Target, a RelE/ParE family toxin from Paratractidigestivibacter sp.: MVRLLARAYEDLLGLDAHHGRTGGAEPFPSDVVIDKLRLLEEFPLAGPLHHDRYLADRGYRKLLADKWLAIYRVEGNDVLVARVFHQRADYLKGLKGAFGE

Starting binder, a nanobody: QVQLQESGGGLVQAGGSLTLSCAVSGLSVDLLPIGWFRQAPGKEREFVAAIRSLSGSTYYTDSVKGRFTISRDNAKNTVFLQMNSLKPEDTAVYYCAAARRPRPRVSPSPSEYGYWGQGTQVTVSS

Computed backbone of the complex, before any changes:
């Protein structure tokens, strides 16, 4: 089962914070990312292992959804989505610091 | 292998309250819109309420606004419909359903929902 860890949930809500509140049927950025993440229910290994050795050694994978990158790992029957970043963000230093590097 | 199972239906007096539960397996309840529909005898299945993926924004048909509350508990992977001030016209089989994909708007159309429960009977006596 695909699960959003607390920080990933916050990341996704942050994407929607700047989304217009007009009455139109405009897609929310989080809906675009979630729709792609649903692929992992059937194909949990669809995202390649992260190119960074430290993250890959810990089983972290990446999945691109539009302009956002989901960082996740597989744990038993669960897919744990840890973070969602903009694809161009310089996130590695901050993310590795969060894992106690 | 998404499965939805309703429970909590029964017989209740007009003005009473009832809570329906929709236990979901094979899908995390915050990843797709989940809604309640109902079907009275001789009528088409109609939209009651839905909760949007992620944000949890709620939507109601006009006839239940102020009386019914949809909610979800991510830890139990369950969606609830709290029904208050019940009327005989609320008598129906209630179905929970999940949309096939996240959408900008939660749809009231049954055709947009790809996963359905078996239904639970709610009967409101006068």
């Amino acid at each position: 089962m695909v699960r959003l860890l607390a920080r990933a949930y916050e990341d996704l809500l942050g994407l929607d914070a700047h989304h217009g509140r007009t009455g139109g049927a405009e897609p929310f950025p989080s809906d675009v990312v979630i729709d792609k993440l649903r692929l992992l229910e059937e194909f949990p290994l669809a995202g390649p292992l992260h190119h960074d050795r430290y993250l890959a050694d810990r089983g972290y994978r990446k999945l691109l959804a539009d302009k956002w990158l989901a960082i996740y790992r597989v744990e038993g029957n669960d897919v744990l989505v840890a973070r969602v970043f903009h694809q161009r963000a310089d996130y590695l230093k901050g993310l590795k610091g969060a894992f106690g590097e | 292998q998404v499965q939805l199972q309703e429970s909590g239906g029964g017989l209740v007096q007009a003005g009473g309250s009832l809570t329906l539960s929709c236990a979901v397996s094979g899908l995390s309840v915050d990843l797709l819109p989940i809604g309640w529909f109902r079907q009275a005898p001789g009528k088409e299945r109609e939209f009651v309420a839905a909760i949007r993926s992620l944000s949890g924004s709620t939507y109601y048909t006009d006839s239940v606004k102020g009386r019914f509350t949809i909610s979800r508990d991510n830890a139990k992977n369950t969606v609830f419909l709290q029904m208050n001030s019940l009327k005989p016209e609320d008598t129906a089989v209630y179905y929970c359903a999940a949309a096939r994909r996240p959408r900008p708007r939660v749809s009231p159309s049954p055709s947009e929902y790809g996963y359905w429960g078996q239904g639970t009977q709610v009967t409101v006596s006068s």

The site spans the target's opening strand (Met1 to Leu4), helical surface including Tyr9, Leu13 and the stretch from Asp31 to Glu41, and a loop carrying Phe28. Numbering runs sequentially along each chain, with no antibody scheme. All structures and binding effects here are computed, and only experiments could confirm them. Each step swaps binder residues in the parent, the best design so far.

## Step 1: positions 26, 32, 102

We swap glycine 26 to alanine, leucine 32 to glycine and proline 102 to tryptophan. Gly26 grazes target Glu41, Leu32 rests against target Arg38, and Pro102 against target Asp31, Ile34 and Asp35.

I'd call this set a predicted loser for binding. No reliable pose emerges, so explanations are guesses: tryptophan may crowd the helix, while glycine gives up leucine's packing.

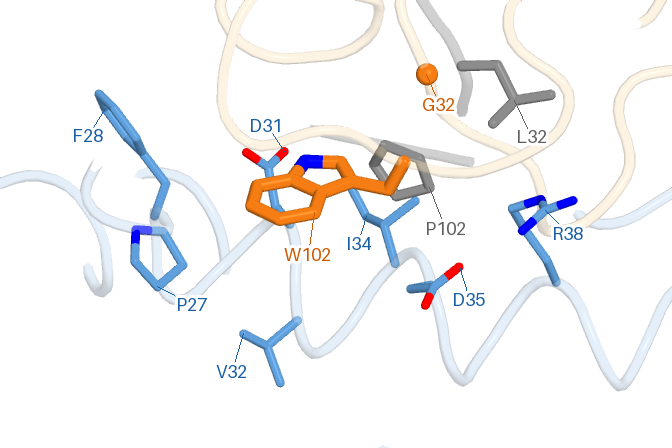
Proline 102 to tryptophan and leucine 32 to glycine, overlaid on the parent's pose near target Asp31, Asp35 and Arg38, with old side chains gray, new ones orange and target residues blue. Dashes in these pictures mark polar contacts in a single prediction; a bond that most other predictions lack is treated as absent in the text.

## Step 2: positions 52, 100, 102

The swaps are arginine 52 to glutamate, arginine 100 to glycine and proline 102 to tyrosine. Arg52 contacts target Phe28 and forms a salt bridge with target Asp31. Arg100 hydrogen-bonds through its backbone to target Arg38, and Pro102 lies on the same helix.

The prediction flags a possible affinity loss. Placement becomes uncertain, and glutamate could repel the aspartate that arginine attracts.

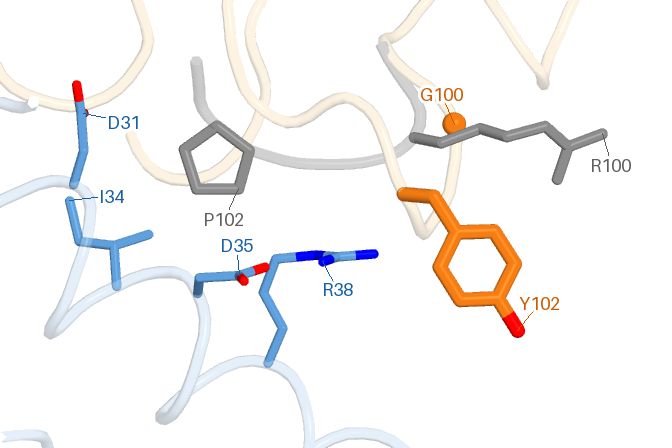
Proline 102 to tyrosine and arginine 100 to glycine, overlaid on the parent's pose beside target Asp31, Asp35 and Arg38.

## Step 3: positions 100, 102

Now arginine 100 to glycine and proline 102 to tyrosine come alone, changing CDR3 where it meets the target's Asp31 to Arg38 stretch.

In this binder, the pair reduces predicted binding, again without a dependable pose. These swaps therefore do harm even with Arg52 kept, perhaps through a floppier loop or an oversized ring.

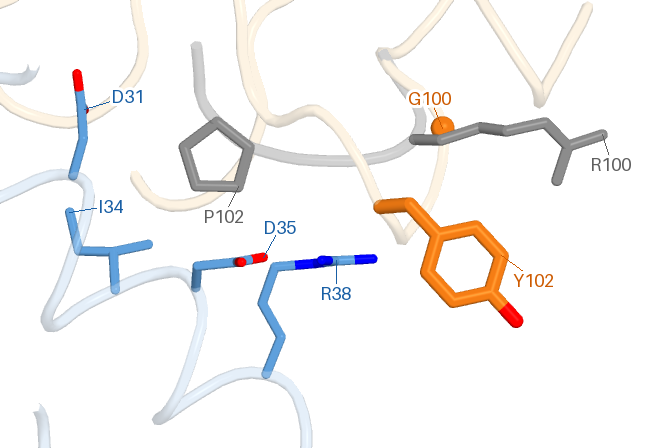
Arginine 100 to glycine and proline 102 to tyrosine, overlaid on the parent's pose near target Ile34, Asp35 and Arg38.

## Step 4: positions 26, 28, 32

We change glycine 26 to arginine, serine 28 to alanine and leucine 32 to glutamate. Gly26 and Ser28 brush target Glu41, Ser28 also skims target Met1 and Val2, and Leu32 leans on target Arg38.

Relative to the parent, the modelled association weakens. The charges look complementary to Glu41 and Arg38, but no trustworthy pose shows them pairing.

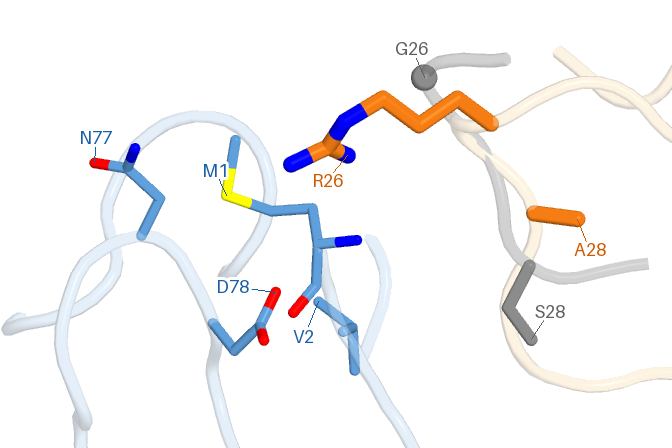
Serine 28 to alanine and glycine 26 to arginine, with target Met1 and Val2.

## Step 5: positions 27, 28, 52

Here we swap leucine 27 to isoleucine, serine 28 to alanine and arginine 52 to tyrosine. Leu27 and Ser28 lightly touch target Met1 and Glu41, while Arg52 pairs with target Asp31.

I'd expect this trio to be a loser for binding. Its position is unresolved, though tyrosine clearly cannot supply the salt bridge, which may matter.

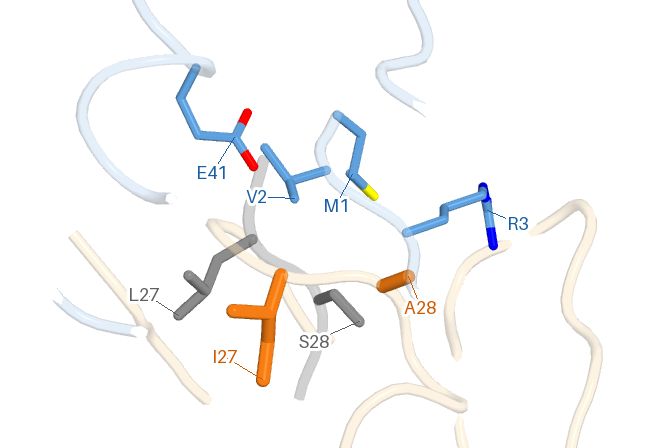
Serine 28 to alanine and leucine 27 to isoleucine, near target Met1, Val2 and Glu41.

## Step 6: positions 52, 54, 102

The swaps are arginine 52 to serine, leucine 54 to valine and proline 102 to lysine. Arg52 and Pro102 both meet target Asp31. Leu54 nestles among target Tyr9, Leu12, Leu13 and Ile34, with a backbone hydrogen bond to Tyr9.

The flag is a predicted drop in affinity, with no settled pose. Shorter CDR2 side chains may fall short of their partners, and lysine evidently does not compensate.

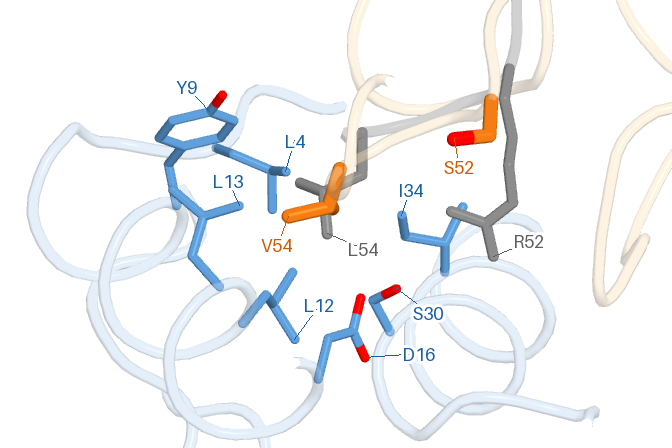
Leucine 54 to valine and arginine 52 to serine, with target Tyr9, Leu12, Leu13 and Ile34.

## Step 7: positions 27, 30, 100

We try leucine 27 to proline, aspartate 30 to serine and arginine 100 to proline. Leu27 skims target Met1 and Glu41, Asp30 skims target Leu4 and Tyr9, and the Arg100 backbone bonds to target Arg38.

These swaps reduce computed binding and leave the pose in doubt. Proline restricts the backbone and lacks an amide hydrogen, so either loop may be distorted.

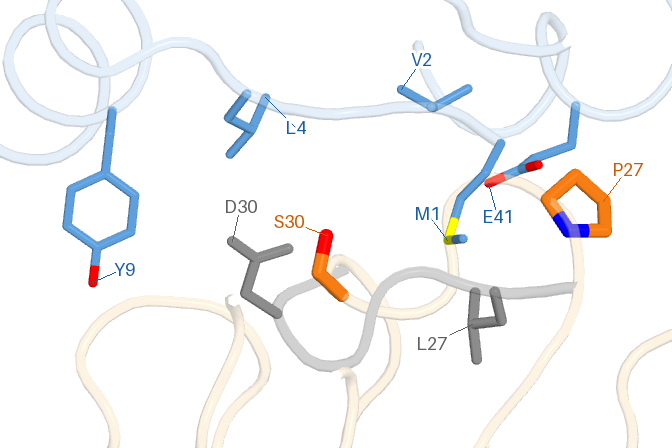
Leucine 27 to proline and aspartate 30 to serine, overlaid on the parent's pose by target Leu4, Tyr9 and Glu41.

## Step 8: positions 52, 101, 105

The swaps are arginine 52 to leucine, arginine 101 to lysine and arginine 105 to aspartate. Arg52 bridges to target Asp31, Arg101 grazes target Asp35 and Arg38, and Arg105 has no lasting contact.

Against the parent, the predicted association is weaker. No convincing complex forms, possibly because positive charge is withdrawn near the target's aspartates.

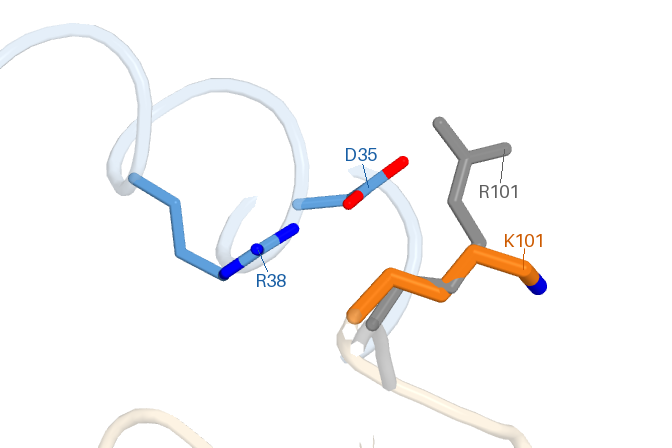
Arginine 101 to lysine, overlaid on the parent's pose beside target Asp35 and Arg38.

## Step 9: positions 27, 32, 52

We swap leucine 27 to arginine, leucine 32 to tyrosine and arginine 52 to lysine. Leu27 lies near target Glu41, Leu32 against target Arg38, and Arg52 against target Phe28 and Asp31.

I'd call this a loser for modelled binding, with no reliable placement. Lysine keeps the charge but lacks arginine's flat guanidinium group, although either CDR1 swap could equally be responsible.

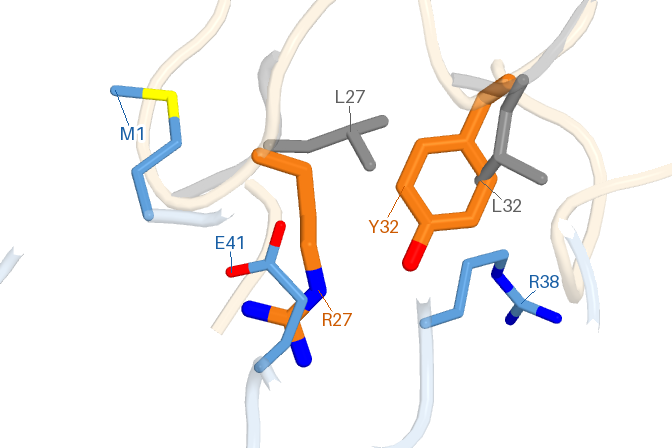
Leucine 27 to arginine and leucine 32 to tyrosine, overlaid on the parent's pose near target Met1, Arg38 and Glu41.

## Step 10: positions 30, 102, 112

The swaps are aspartate 30 to alanine, proline 102 to asparagine and glutamate 112 to aspartate. Asp30 brushes target Leu4 and Tyr9, Pro102 sits on target Asp31, Ile34 and Asp35, and Glu112 makes no steady contact.

The prediction flags a large affinity gain, and this becomes the parent. Ala30 packs against target Tyr9. Asn102 still touches target Asp31 and Ile34 and hydrogen-bonds to Asp35 through backbone and side chain. Asp112 stays uninvolved.

CDR1 also engages more: Gly26 bonds backbone to backbone with target Val2, Leu27 meets target Glu41, and the Leu31 backbone bonds to target Arg38. Removing a charge beside an aromatic ring and offering an amide to a polar helix both plausibly help, but their shares cannot be separated.

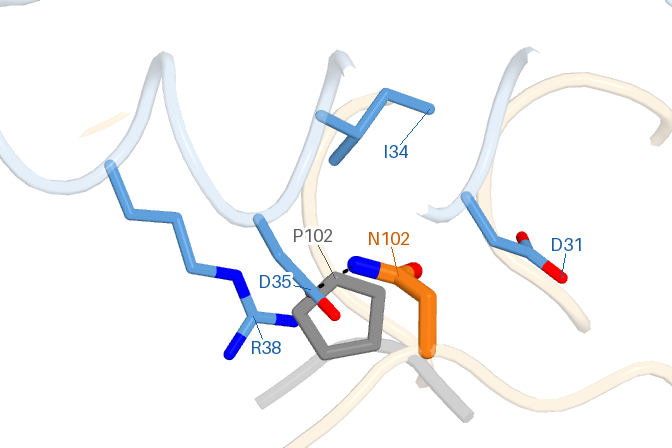
Proline 102 to asparagine, with target Asp31, Ile34, Asp35 and Arg38.

## Step 11: positions 99, 103

We change alanine 99 to glutamate and arginine 103 to serine. The Ala99 backbone bonds to target Arg38, and Arg103 only grazes target Asp31.

In this binder, the pair boosts predicted binding and is carried forward. Both positions keep their contacts. Binder Leu32 now packs against target Arg38, while Leu31 loses its bond there and Asn102 leaves target Ile34. These exchanges do not clearly explain the gain.

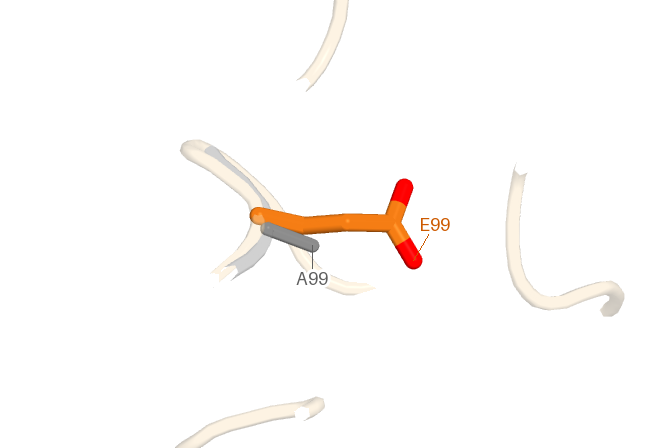
Alanine 99 to glutamate, with no target residue near enough to draw.

## Step 12: positions 29, 33, 109

The swaps are valine 29 to isoleucine, proline 33 to asparagine and serine 109 to aspartate. Only Pro33 reaches the target, brushing Arg38.

Relative to the parent, the computed association strengthens, so all three stay. None of the new residues holds a steady contact. However, binder Asn102 trades its hydrogen bonds to target Asp35 for bonds to Asp31 and Arg38, Pro104 settles on target Phe28, and Leu32 eases off target Arg38. The benefit may come indirectly, through loop shape.

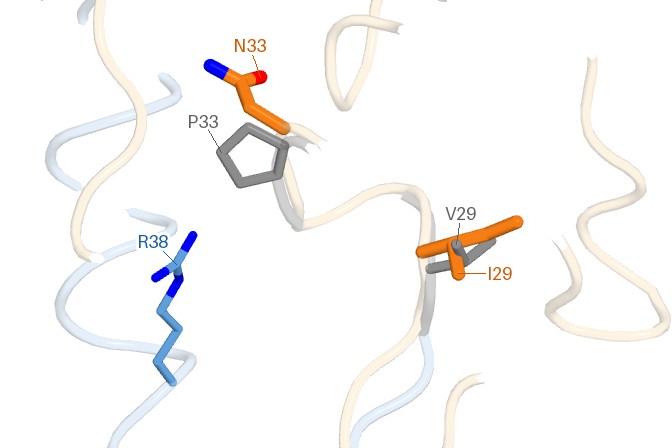
Proline 33 to asparagine and valine 29 to isoleucine, with target Arg38.

## Step 13: positions 26, 30, 55

We try glycine 26 to tryptophan, alanine 30 to isoleucine and serine 55 to isoleucine. Gly26 bonds to the backbone of target Val2, Ala30 contacts target Tyr9, and Ser55 skims target Leu13.

I'd call these a predicted loser for binding. Each adds packing: Trp26 on target Glu41, Ile30 on target Leu4, and Ile55 on target Leu13. Yet binder Leu54 loses its backbone bond to target Tyr9, suggesting that the extra bulk nudges CDR2 out of place.

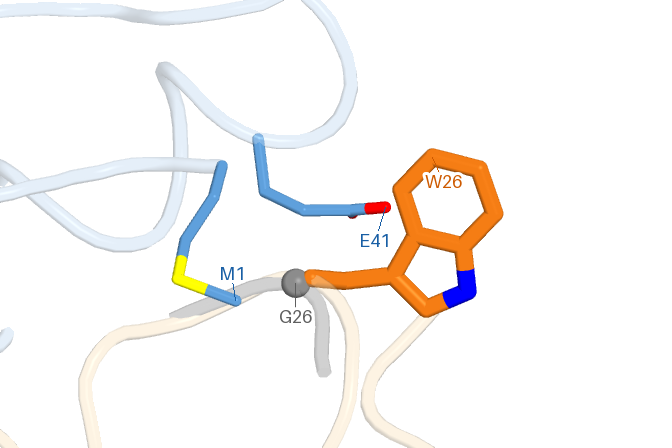
Glycine 26 to tryptophan, beside target Met1 and Glu41.

## Step 14: positions 28, 52

The swaps are serine 28 to methionine and arginine 52 to asparagine. Ser28 now bonds backbone to backbone with target Val2, and Arg52 holds target Phe28 and Asp31.

The flag is a large predicted affinity loss, and the pose becomes unreliable. Asparagine is too short and uncharged to mimic arginine, and methionine may disturb the backbone pairing.

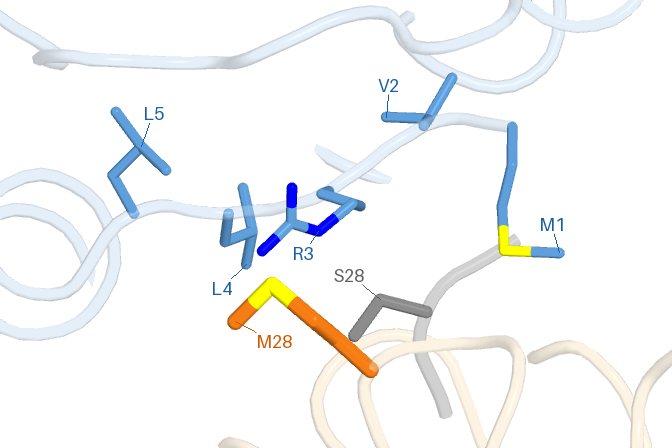
Serine 28 to methionine, along the target's Met1 to Leu5 stretch.

## Step 15: positions 54, 102

We swap leucine 54 to valine and asparagine 102 to leucine. Leu54 fills the target's patch around Tyr9, and Asn102 hydrogen-bonds to target Asp31 and Arg38.

Here the pair reduces modelled binding. Val54 keeps the backbone bond to target Tyr9 but no longer packs against it. Leu102 touches target Asp31 and Ile34 without hydrogen bonding, and binder Glu99 loses its bond to target Arg38. Both reach at 54 and polarity at 102 may count.

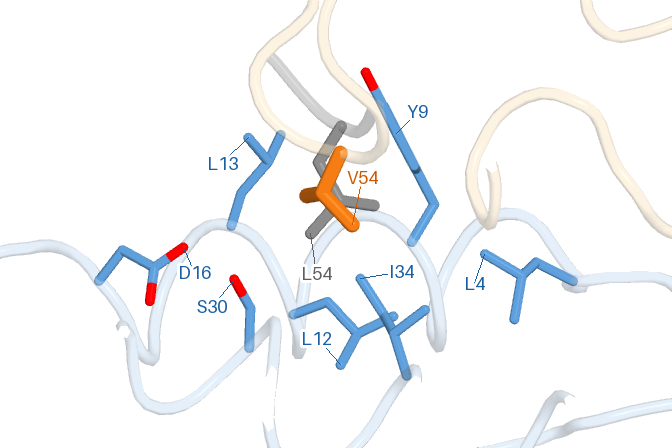
Leucine 54 to valine, among target Tyr9, Leu12, Leu13 and Ile34.

## Step 16: positions 30, 102, 104

The swaps are alanine 30 to phenylalanine, asparagine 102 to tyrosine and proline 104 to leucine. Ala30 meets target Tyr9, Asn102 bonds to target Asp31 and Arg38, and Pro104 rests on target Phe28.

Compared with the parent, the predicted association weakens sharply, leaving no credible pose. All three side chains grow, so crowding is a reasonable guess.

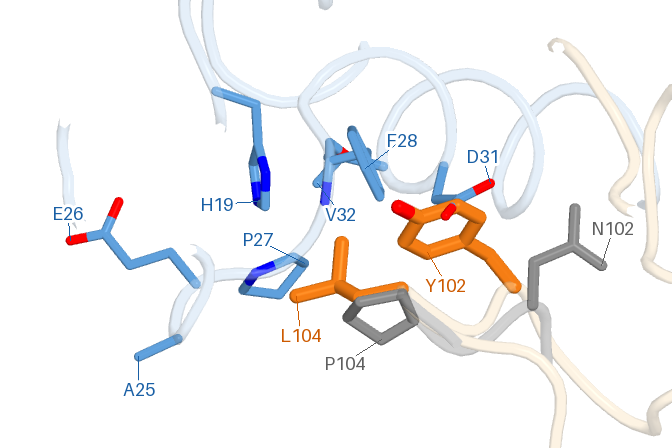
Asparagine 102 to tyrosine and proline 104 to leucine, overlaid on the parent's pose near target Glu26, Phe28 and Asp31.

## Step 17: positions 34, 53, 111

We change isoleucine 34 to threonine, serine 53 to glycine and serine 111 to aspartate. Ser53 brushes target Asp31 and Ile34, and the other two have no lasting contact.

I'd call this set a predicted winner for binding, and it becomes the parent. Gly53 just reaches target Tyr9, while Thr34 and Asp111 stay clear. Binder Val2 gains packing on target Glu41, and Leu54 lets go of target Ile34. The contacts leave the gain largely unexplained.

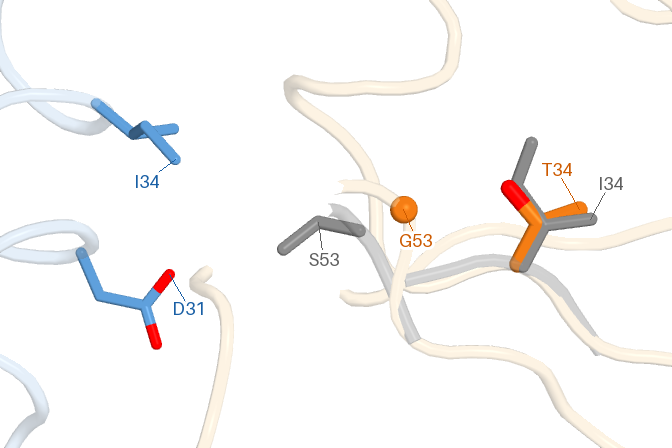
Serine 53 to glycine and isoleucine 34 to threonine, with target Asp31 and Ile34.

## Step 18: positions 31, 32, 102

The swaps are leucine 31 to isoleucine, leucine 32 to isoleucine and asparagine 102 to aspartate. Leu31 packs against target Val2, Leu4 and Ile34 and again bonds through its backbone to Arg38, which Leu32 grazes. Asn102 bonds to target Asp31 and Arg38.

The prediction flags a steep affinity loss, with no dependable pose. Aspartate would put negative charge against target Asp31, and isoleucine's earlier branching may fit the hydrophobic patch poorly.

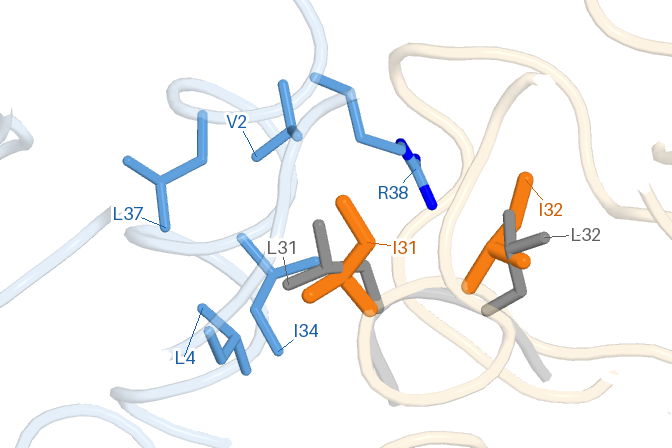
Leucine 31 to isoleucine and leucine 32 to isoleucine, near target Val2, Leu4, Ile34 and Arg38.

## What this target wants

The best design combines the swaps of steps 10, 11, 12 and 17. It has a confidently modelled interface and is predicted to bind far better than the start.

Its sequence: QVQLQESGGGLVQAGGSLTLSCAVSGLSIALLNTGWFRQAPGKEREFVAAIRGLSGSTYYTDSVKGRFTISRDNAKNTVFLQMNSLKPEDTAVYYCAAERRNSPRVSPDPDDYGYWGQGTQVTVSS

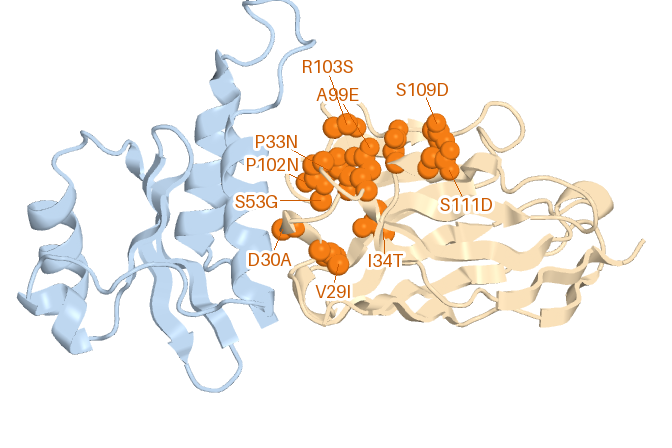
The whole final complex, with the target pale blue, the binder pale orange and side chains that differ from the start as orange spheres.

No swap is tested alone, so these preferences are inferences. In CDR1, the predictions favor Gly26 and Ser28 pairing with the backbone of target Val2, Leu27 against target Val2, Arg38 and Glu41, a small uncharged residue at 30 against target Tyr9, and Leu31 on target Val2, Leu4 and Ile34. In CDR2, they favor Arg52 for target Asp31 and Phe28, and Leu54 for target Tyr9, Leu12 and Leu13.

In CDR3, they favor backbone bonds from 99 and 100 to target Arg38, a salt bridge from Arg101 to target Asp35, a compact neutral amide at 102 between target Asp31 and Arg38, and Pro104 against the target's Phe28 loop. The binder's framework adds Gln1 and Val2 at target Glu41, Arg72 at target Tyr9, and Asn77 at target Met1.

The predictions disfavor sets that replace Arg52, shorten Leu54, add bulk at 30, or put aromatic, aliphatic or charged side chains at 102.